# Editing an antibody Fv against an Enterobacterales prophage protein

The target is a prophage protein from Enterobacterales, or possibly one domain of it: MAINFSEIDQQAAALRKAHAVLSLVTDSLPVTTENEDCVWAISAALGIVHDVIEALDNTVNHHLHAQHSGSENA

The starting design is an antibody Fv, numbered sequentially along each chain: VH: EVQLVQSGAEVKKPGSSVKVSCKASGGTFRDYDISWVRQAPGQGLEWMGGIIIILDWANYAQKFQGRVTITADESTSTAYMELSSLRSEDTAVYYCARKKPRGPGIDIWGQGTLVTVSS VL: NFMLTQPHSVSESPGKTVTISCTRSSGNIENTGVYWYQQRPGSAPTTVIYRNTDRASGVPDRFSGSIDSSSNSASLTISGLKTEDEADYYCQSLDSSIFRYVFGGGTKLTVL

The Fv sits across two target helices and their connecting loop. Heavy-chain Asp33, Ile52 and Lys99 and light-chain Phe99 surround target Trp40. Further along that helix, heavy-chain Trp57 covers target Gly47 and Ile48, and light-chain Ile98 meets target His50. Light-chain Arg51 reaches the loop, while light-chain Asn31 and Ser97 hydrogen-bond to target Asp27 and His19 on the other helix.

All structures and outcomes here are computed predictions, plausible but untested by experiment. Each round edits the best design so far, called the template.

## 1. Heavy-chain p.Pro104Leu

Pro104, in CDR-H3, only grazes target Trp40. With leucine there, predicted binding is greatly reduced, and the template stays. The variant has no reliable pose to explain why, though proline's rigidity may help shape CDR-H3 in this background.

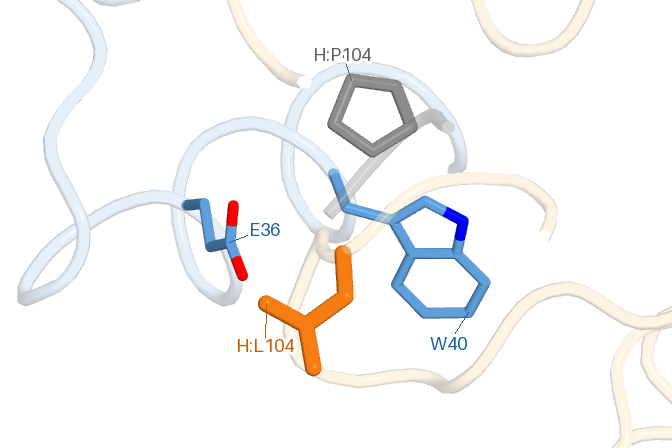
Heavy-chain p.Pro104Leu overlaid on the template pose, with the old side chain gray, the new one orange, and target Glu36 and Trp40 blue. These views use one predicted model apiece and draw its polar contacts as dashes; the description keeps to bonds found in a majority of the models.

## 2. Heavy-chain p.Lys99Leu + p.Pro104Leu

The same leucine now comes with a replacement for Lys99, which lies against target Trp40. The pair is predicted to weaken binding severely and is dropped. No convincing pose emerges, and because p.Pro104Leu is already damaging alone, the lysine's share cannot be separated.

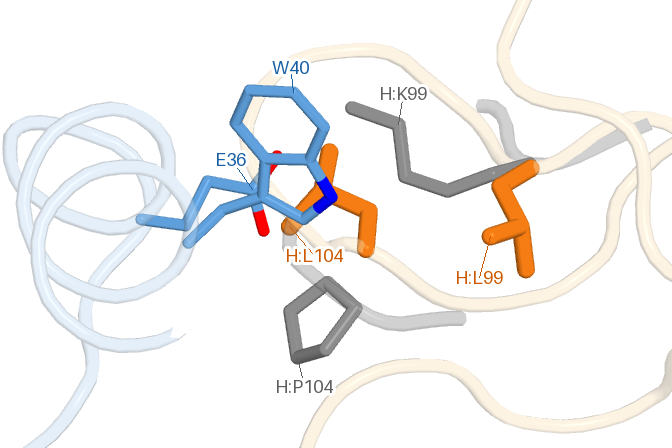
Heavy-chain p.Lys99Leu + p.Pro104Leu overlaid on the template pose, with target Glu36 and Trp40.

## 3. Light-chain p.Arg51Gln + p.Ser96Tyr

Arg51, in CDR-L2, rests on target Val31, hydrogen-bonds to Thr33 and forms a salt bridge with Glu36. Ser96, in CDR-L3, brushes target Thr26, Ser43 and Leu46. The variant is expected to be a much weaker binder and is discarded. It cannot be placed reliably. Tyrosine may crowd the space between the helices, or glutamine may cover the loop poorly.

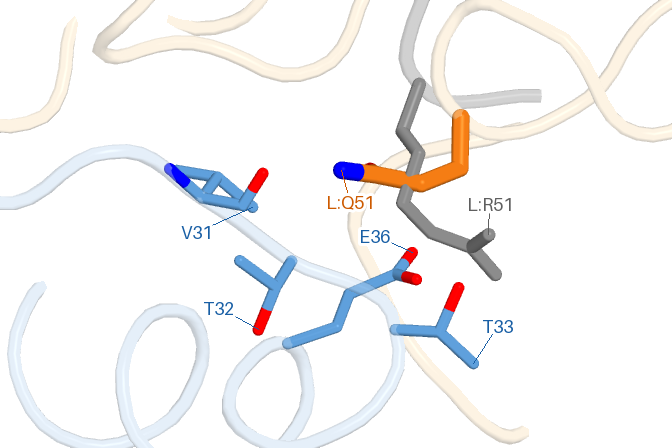
Light-chain p.Arg51Gln, with target Val31, Thr32, Thr33 and Glu36.

## 4. Light-chain p.Glu30Gly

Glu30, in CDR-L1, makes marginal contact with target Val31. Predicted binding is essentially unchanged, so the template stands. Glycine keeps that faint contact, suggesting that the carboxylate contributes little. Elsewhere, heavy-chain Pro104 settles against target Trp40 and light-chain Ser96 gains a hydrogen bond to target Thr26, while light-chain Asn31 loses its bond to target Asp27.

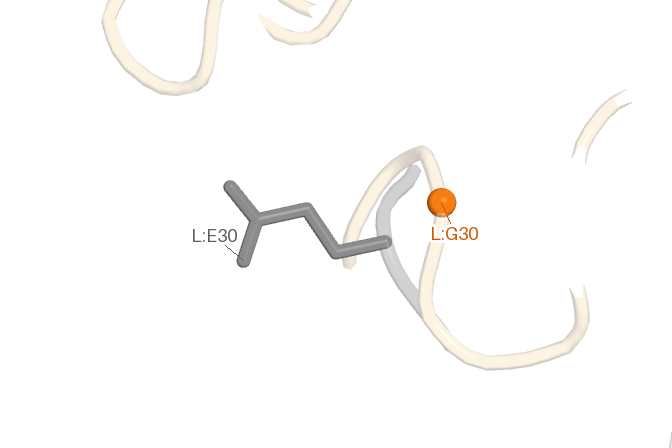
Light-chain p.Glu30Gly, with no target residue close enough to draw.

## 5. Heavy-chain p.Trp57Val + light-chain p.Ser96Ala

Trp57, in CDR-H2, lies over target Gly47 and Ile48 and hydrogen-bonds to Asp51; Ser96 lightly touches target Thr26, Ser43 and Leu46. This combination underperforms badly in silico and is not kept. There is no dependable pose. Glycine leaves a flat patch on a helix that an indole probably covers better than valine can, although losing the serine hydroxyl could also matter.

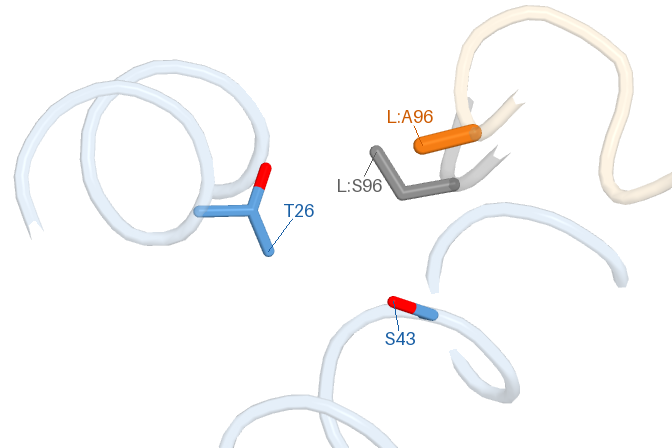
Light-chain p.Ser96Ala overlaid on the template pose, with target Thr26 and Ser43.

## 6. Light-chain p.Thr32Ser + p.Tyr101Leu

Thr32, in CDR-L1, skims target Val31, Val39 and Ser43, while Tyr101, in CDR-L3, has no consistent target contact. Predicted binding is improved, and this becomes the template.

Ser32 only grazes target Val31, and Leu101 makes no lasting contact. The gains lie nearby: light-chain Asn31 packs against target Asp27 and forms a backbone-to-backbone hydrogen bond with target Val31, and light-chain Ser96 leans on target Thr26. The hydrogen bonds from Asn31 to target Asp27 and from heavy-chain Trp57 to target Asp51 disappear. Smaller side chains may let the light-chain loops settle differently, but neither edit can be credited alone.

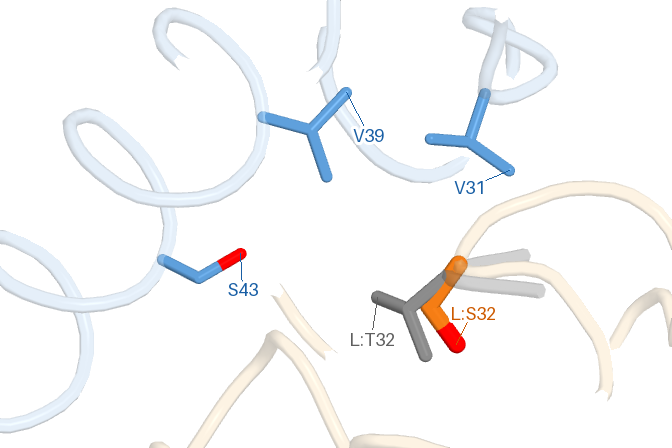
Light-chain p.Thr32Ser, with target Val31, Val39 and Ser43.

## 7. Heavy-chain p.Arg102Gly + light-chain p.Glu30Gly

In this template, Arg102 of CDR-H3 lies against target Trp40, and Glu30 shares a backbone hydrogen bond with target Val31. The two glycines are predicted to diminish binding sharply, and neither is retained. No credible pose remains. Since p.Glu30Gly was tolerated earlier, the likelier cause is removing the arginine, which would sacrifice packing and could loosen CDR-H3.

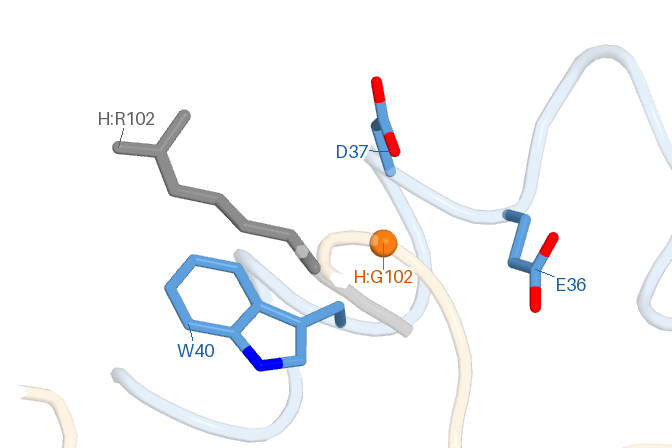
Heavy-chain p.Arg102Gly overlaid on the template pose, with target Glu36, Asp37 and Trp40.

## 8. Light-chain p.Arg51Leu + p.Ile98Phe

Arg51 now spans target Val31, Thr32, Thr33 and Glu36, with its hydrogen bond and salt bridge intact, and Ile98 rests on target His50. The variant performs about equally in silico, leaving the template in place.

Leu51 and Phe98 pack against the same residues as their predecessors. Heavy-chain Trp57 regains its bond to target Asp51, light-chain Ser96 switches its hydrogen bond from target Ser43 to Thr26, and light-chain Asn31 loses its backbone bond to target Val31. The salt bridge seems dispensable when packing survives, though the other changes may be compensating.

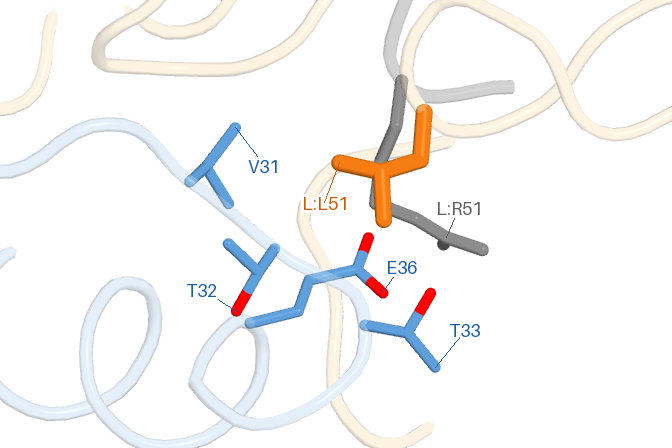
Light-chain p.Arg51Leu, with target Val31, Thr32, Thr33 and Glu36.

## 9. Heavy-chain p.Pro104Leu

Here Pro104 makes only glancing contact with target Glu36 and Val39. Leucine is predicted to strengthen binding and joins the template.

It packs against target Val31, Glu36, Val39 and Trp40, and its backbone hydrogen-bonds to Glu36, although light-chain Asn31 loses its backbone bond to target Val31. Leucine plausibly fills a largely hydrophobic recess while supplying the amide hydrogen that proline lacks. The same edit was harmful in round 1, so its benefit depends on one or both light-chain edits from round 6, perhaps because they make room.

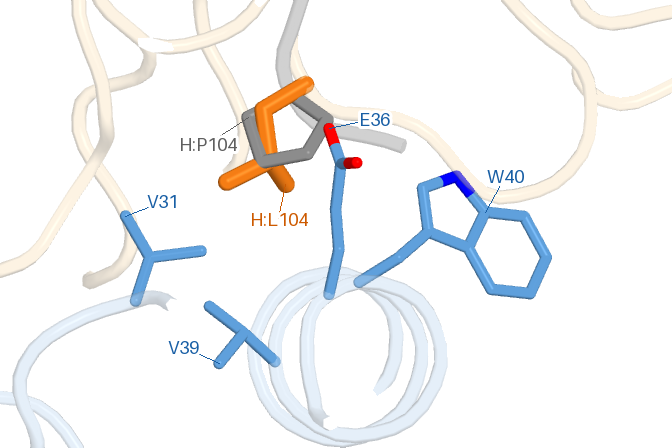
Heavy-chain p.Pro104Leu, with target Val31, Glu36, Val39 and Trp40.

## 10. Heavy-chain p.Ile54Phe + p.Lys99Leu

Ile54, in CDR-H2, has no stable target contact, and Lys99 now just brushes target Trp40. Predicted binding is greatly reduced, so both edits are dropped. Neither new residue engages the target consistently, and the contacts do not explain so large a loss.

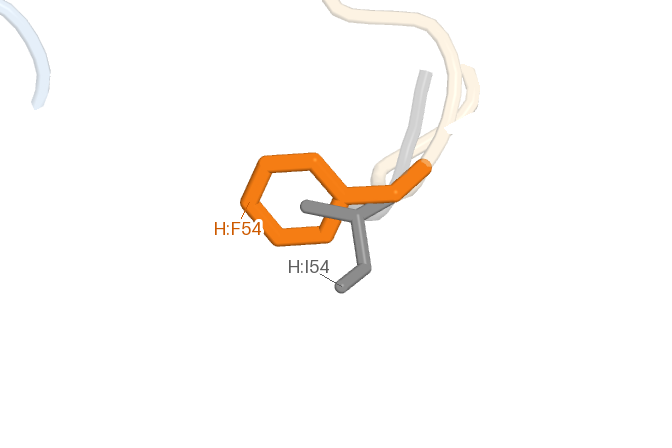
Heavy-chain p.Ile54Phe, with no target residue near enough to show.

## 11. Heavy-chain p.Asp33Ser

Asp33, in CDR-H1, hydrogen-bonds to target Trp40. Serine leaves predicted binding about the same, and the template keeps aspartate. Ser33 merely grazes the tryptophan, while light-chain Asn31 recovers its backbone bond to target Val31. The aspartate's bond may be worth little, or that gain may offset its loss.

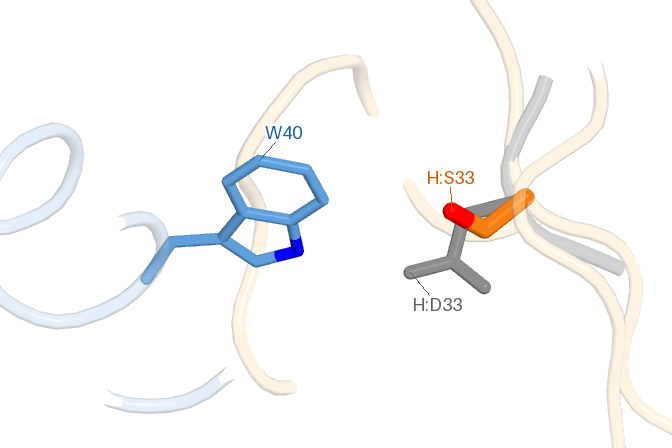
Heavy-chain p.Asp33Ser, with target Trp40.

## 12. Light-chain p.Glu30Gly

The backbone of Glu30 hydrogen-bonds to that of target Val31. Predicted binding is effectively unchanged, and the edit is not carried forward. Glycine retains only a faint contact with Val31, suggesting that neither this bond nor the acidic side chain is crucial.

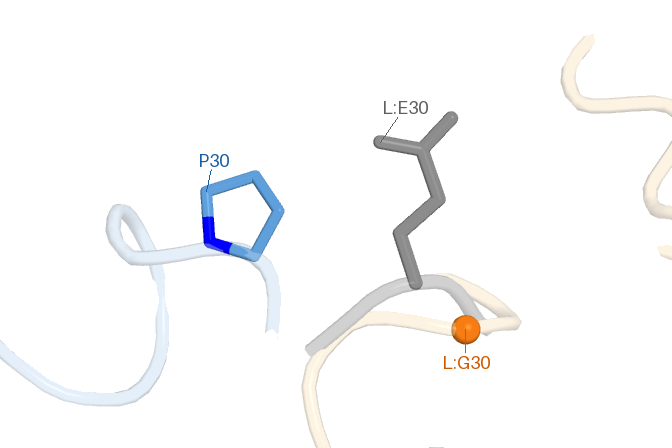
Light-chain p.Glu30Gly, with target Pro30.

## 13. Heavy-chain p.Lys99Leu

Lys99, at the edge of target Trp40, is now edited alone. The result is expected to be a far weaker binder and is set aside. It has no trustworthy pose, and this edit could by itself account for round 10. So slight a contact explains little; lysine may instead support CDR-H3 or balance nearby negative charge.

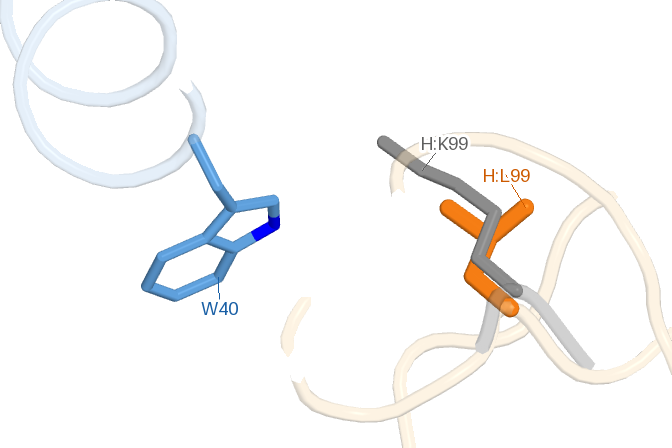
Heavy-chain p.Lys99Leu overlaid on the template pose, with target Trp40.

## 14. Heavy-chain p.Arg102Trp

Arg102 lies along target Asp37 and Trp40. Tryptophan is predicted to weaken binding drastically, so arginine stays. The complex no longer takes a well-defined pose. Together with round 7, this suggests that the site suits a long, flexible, positive side chain beside the target's acidic residues, and that bulk is no substitute.

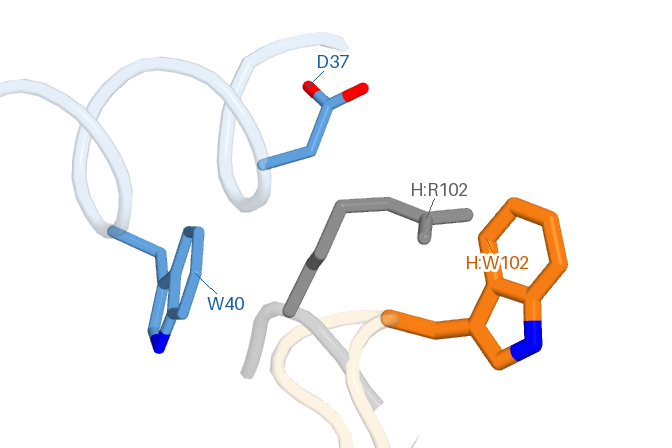
Heavy-chain p.Arg102Trp overlaid on the template pose, with target Asp37 and Trp40.

## 15. Heavy-chain p.Leu104Phe + light-chain p.Arg100Tyr

Leu104 nestles among target Val31, Glu36, Val39 and Trp40, while Arg100, in CDR-L3, skims target His50 and Glu54. The pair underperforms by a wide margin in silico and is rejected.

Phe104 keeps the hydrophobic contacts but loses both packing and the backbone bond with target Glu36, and Tyr100 has no persistent contact. Light-chain Tyr35 also loses its hydrogen bond to Glu36, and light-chain Arg51 stops packing against target Thr33 and Glu36. The larger ring may pry this region apart, though removing a positive charge near target Glu54 could contribute.

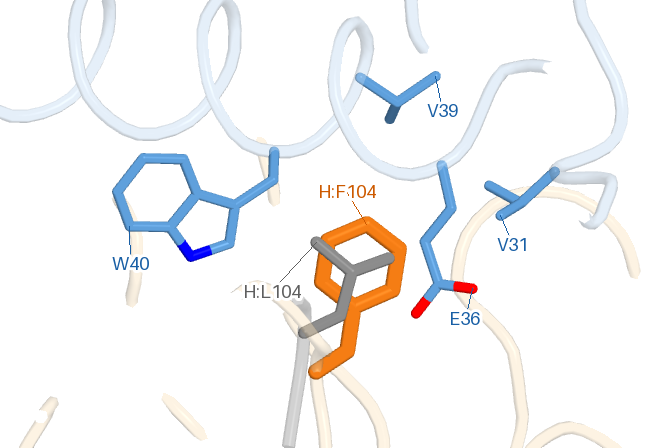
Heavy-chain p.Leu104Phe, with target Val31, Glu36, Val39 and Trp40.

## The final design and what the target wants

The best design is the template from round 9: VH: EVQLVQSGAEVKKPGSSVKVSCKASGGTFRDYDISWVRQAPGQGLEWMGGIIIILDWANYAQKFQGRVTITADESTSTAYMELSSLRSEDTAVYYCARKKPRGLGIDIWGQGTLVTVSS VL: NFMLTQPHSVSESPGKTVTISCTRSSGNIENSGVYWYQQRPGSAPTTVIYRNTDRASGVPDRFSGSIDSSSNSASLTISGLKTEDEADYYCQSLDSSIFRLVFGGGTKLTVL

It carries heavy-chain p.Pro104Leu and light-chain p.Thr32Ser + p.Tyr101Leu. It is expected to be a much stronger binder than the starting design, with moderate confidence in the modelled interface.

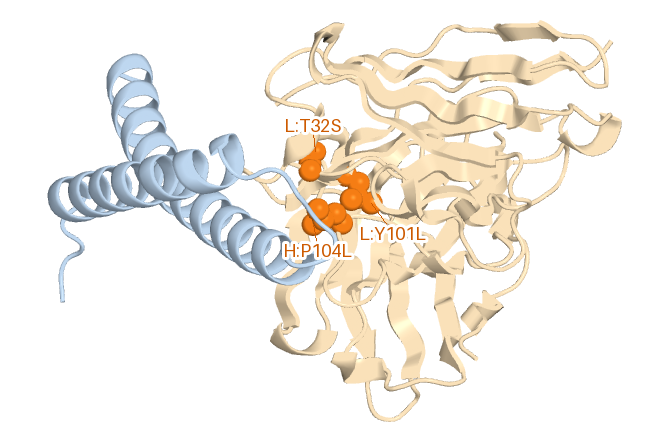
The final complex, with the target pale blue, the binder pale orange, and side chains that differ from the start as orange spheres.

The predictions favor a binder that encloses target Trp40 and the adjoining Val31, Glu36 and Val39. Leucine suits heavy-chain position 104, but only in the background with light-chain Ser32 and Leu101. Long, basic side chains are favored at heavy-chain positions 99 and 102, even though Lys99 hardly reaches the target.

Heavy-chain Ile52 and Trp57 and light-chain Ile98 and Phe99 supply hydrophobic cover along the helix, light-chain Arg51 covers the loop, and the small light-chain Ser96 sits between the helices, although none is tested alone. Light-chain positions 30, 51 and 98 and heavy-chain position 33 tolerate some change.

The predictions argue against leucine at heavy-chain position 99 and tryptophan at 102. More tentatively, since the evidence comes from paired edits, they also disfavor shrinking heavy-chain Trp57 or Arg102 and placing aromatic rings at heavy-chain position 104 or light-chain position 96.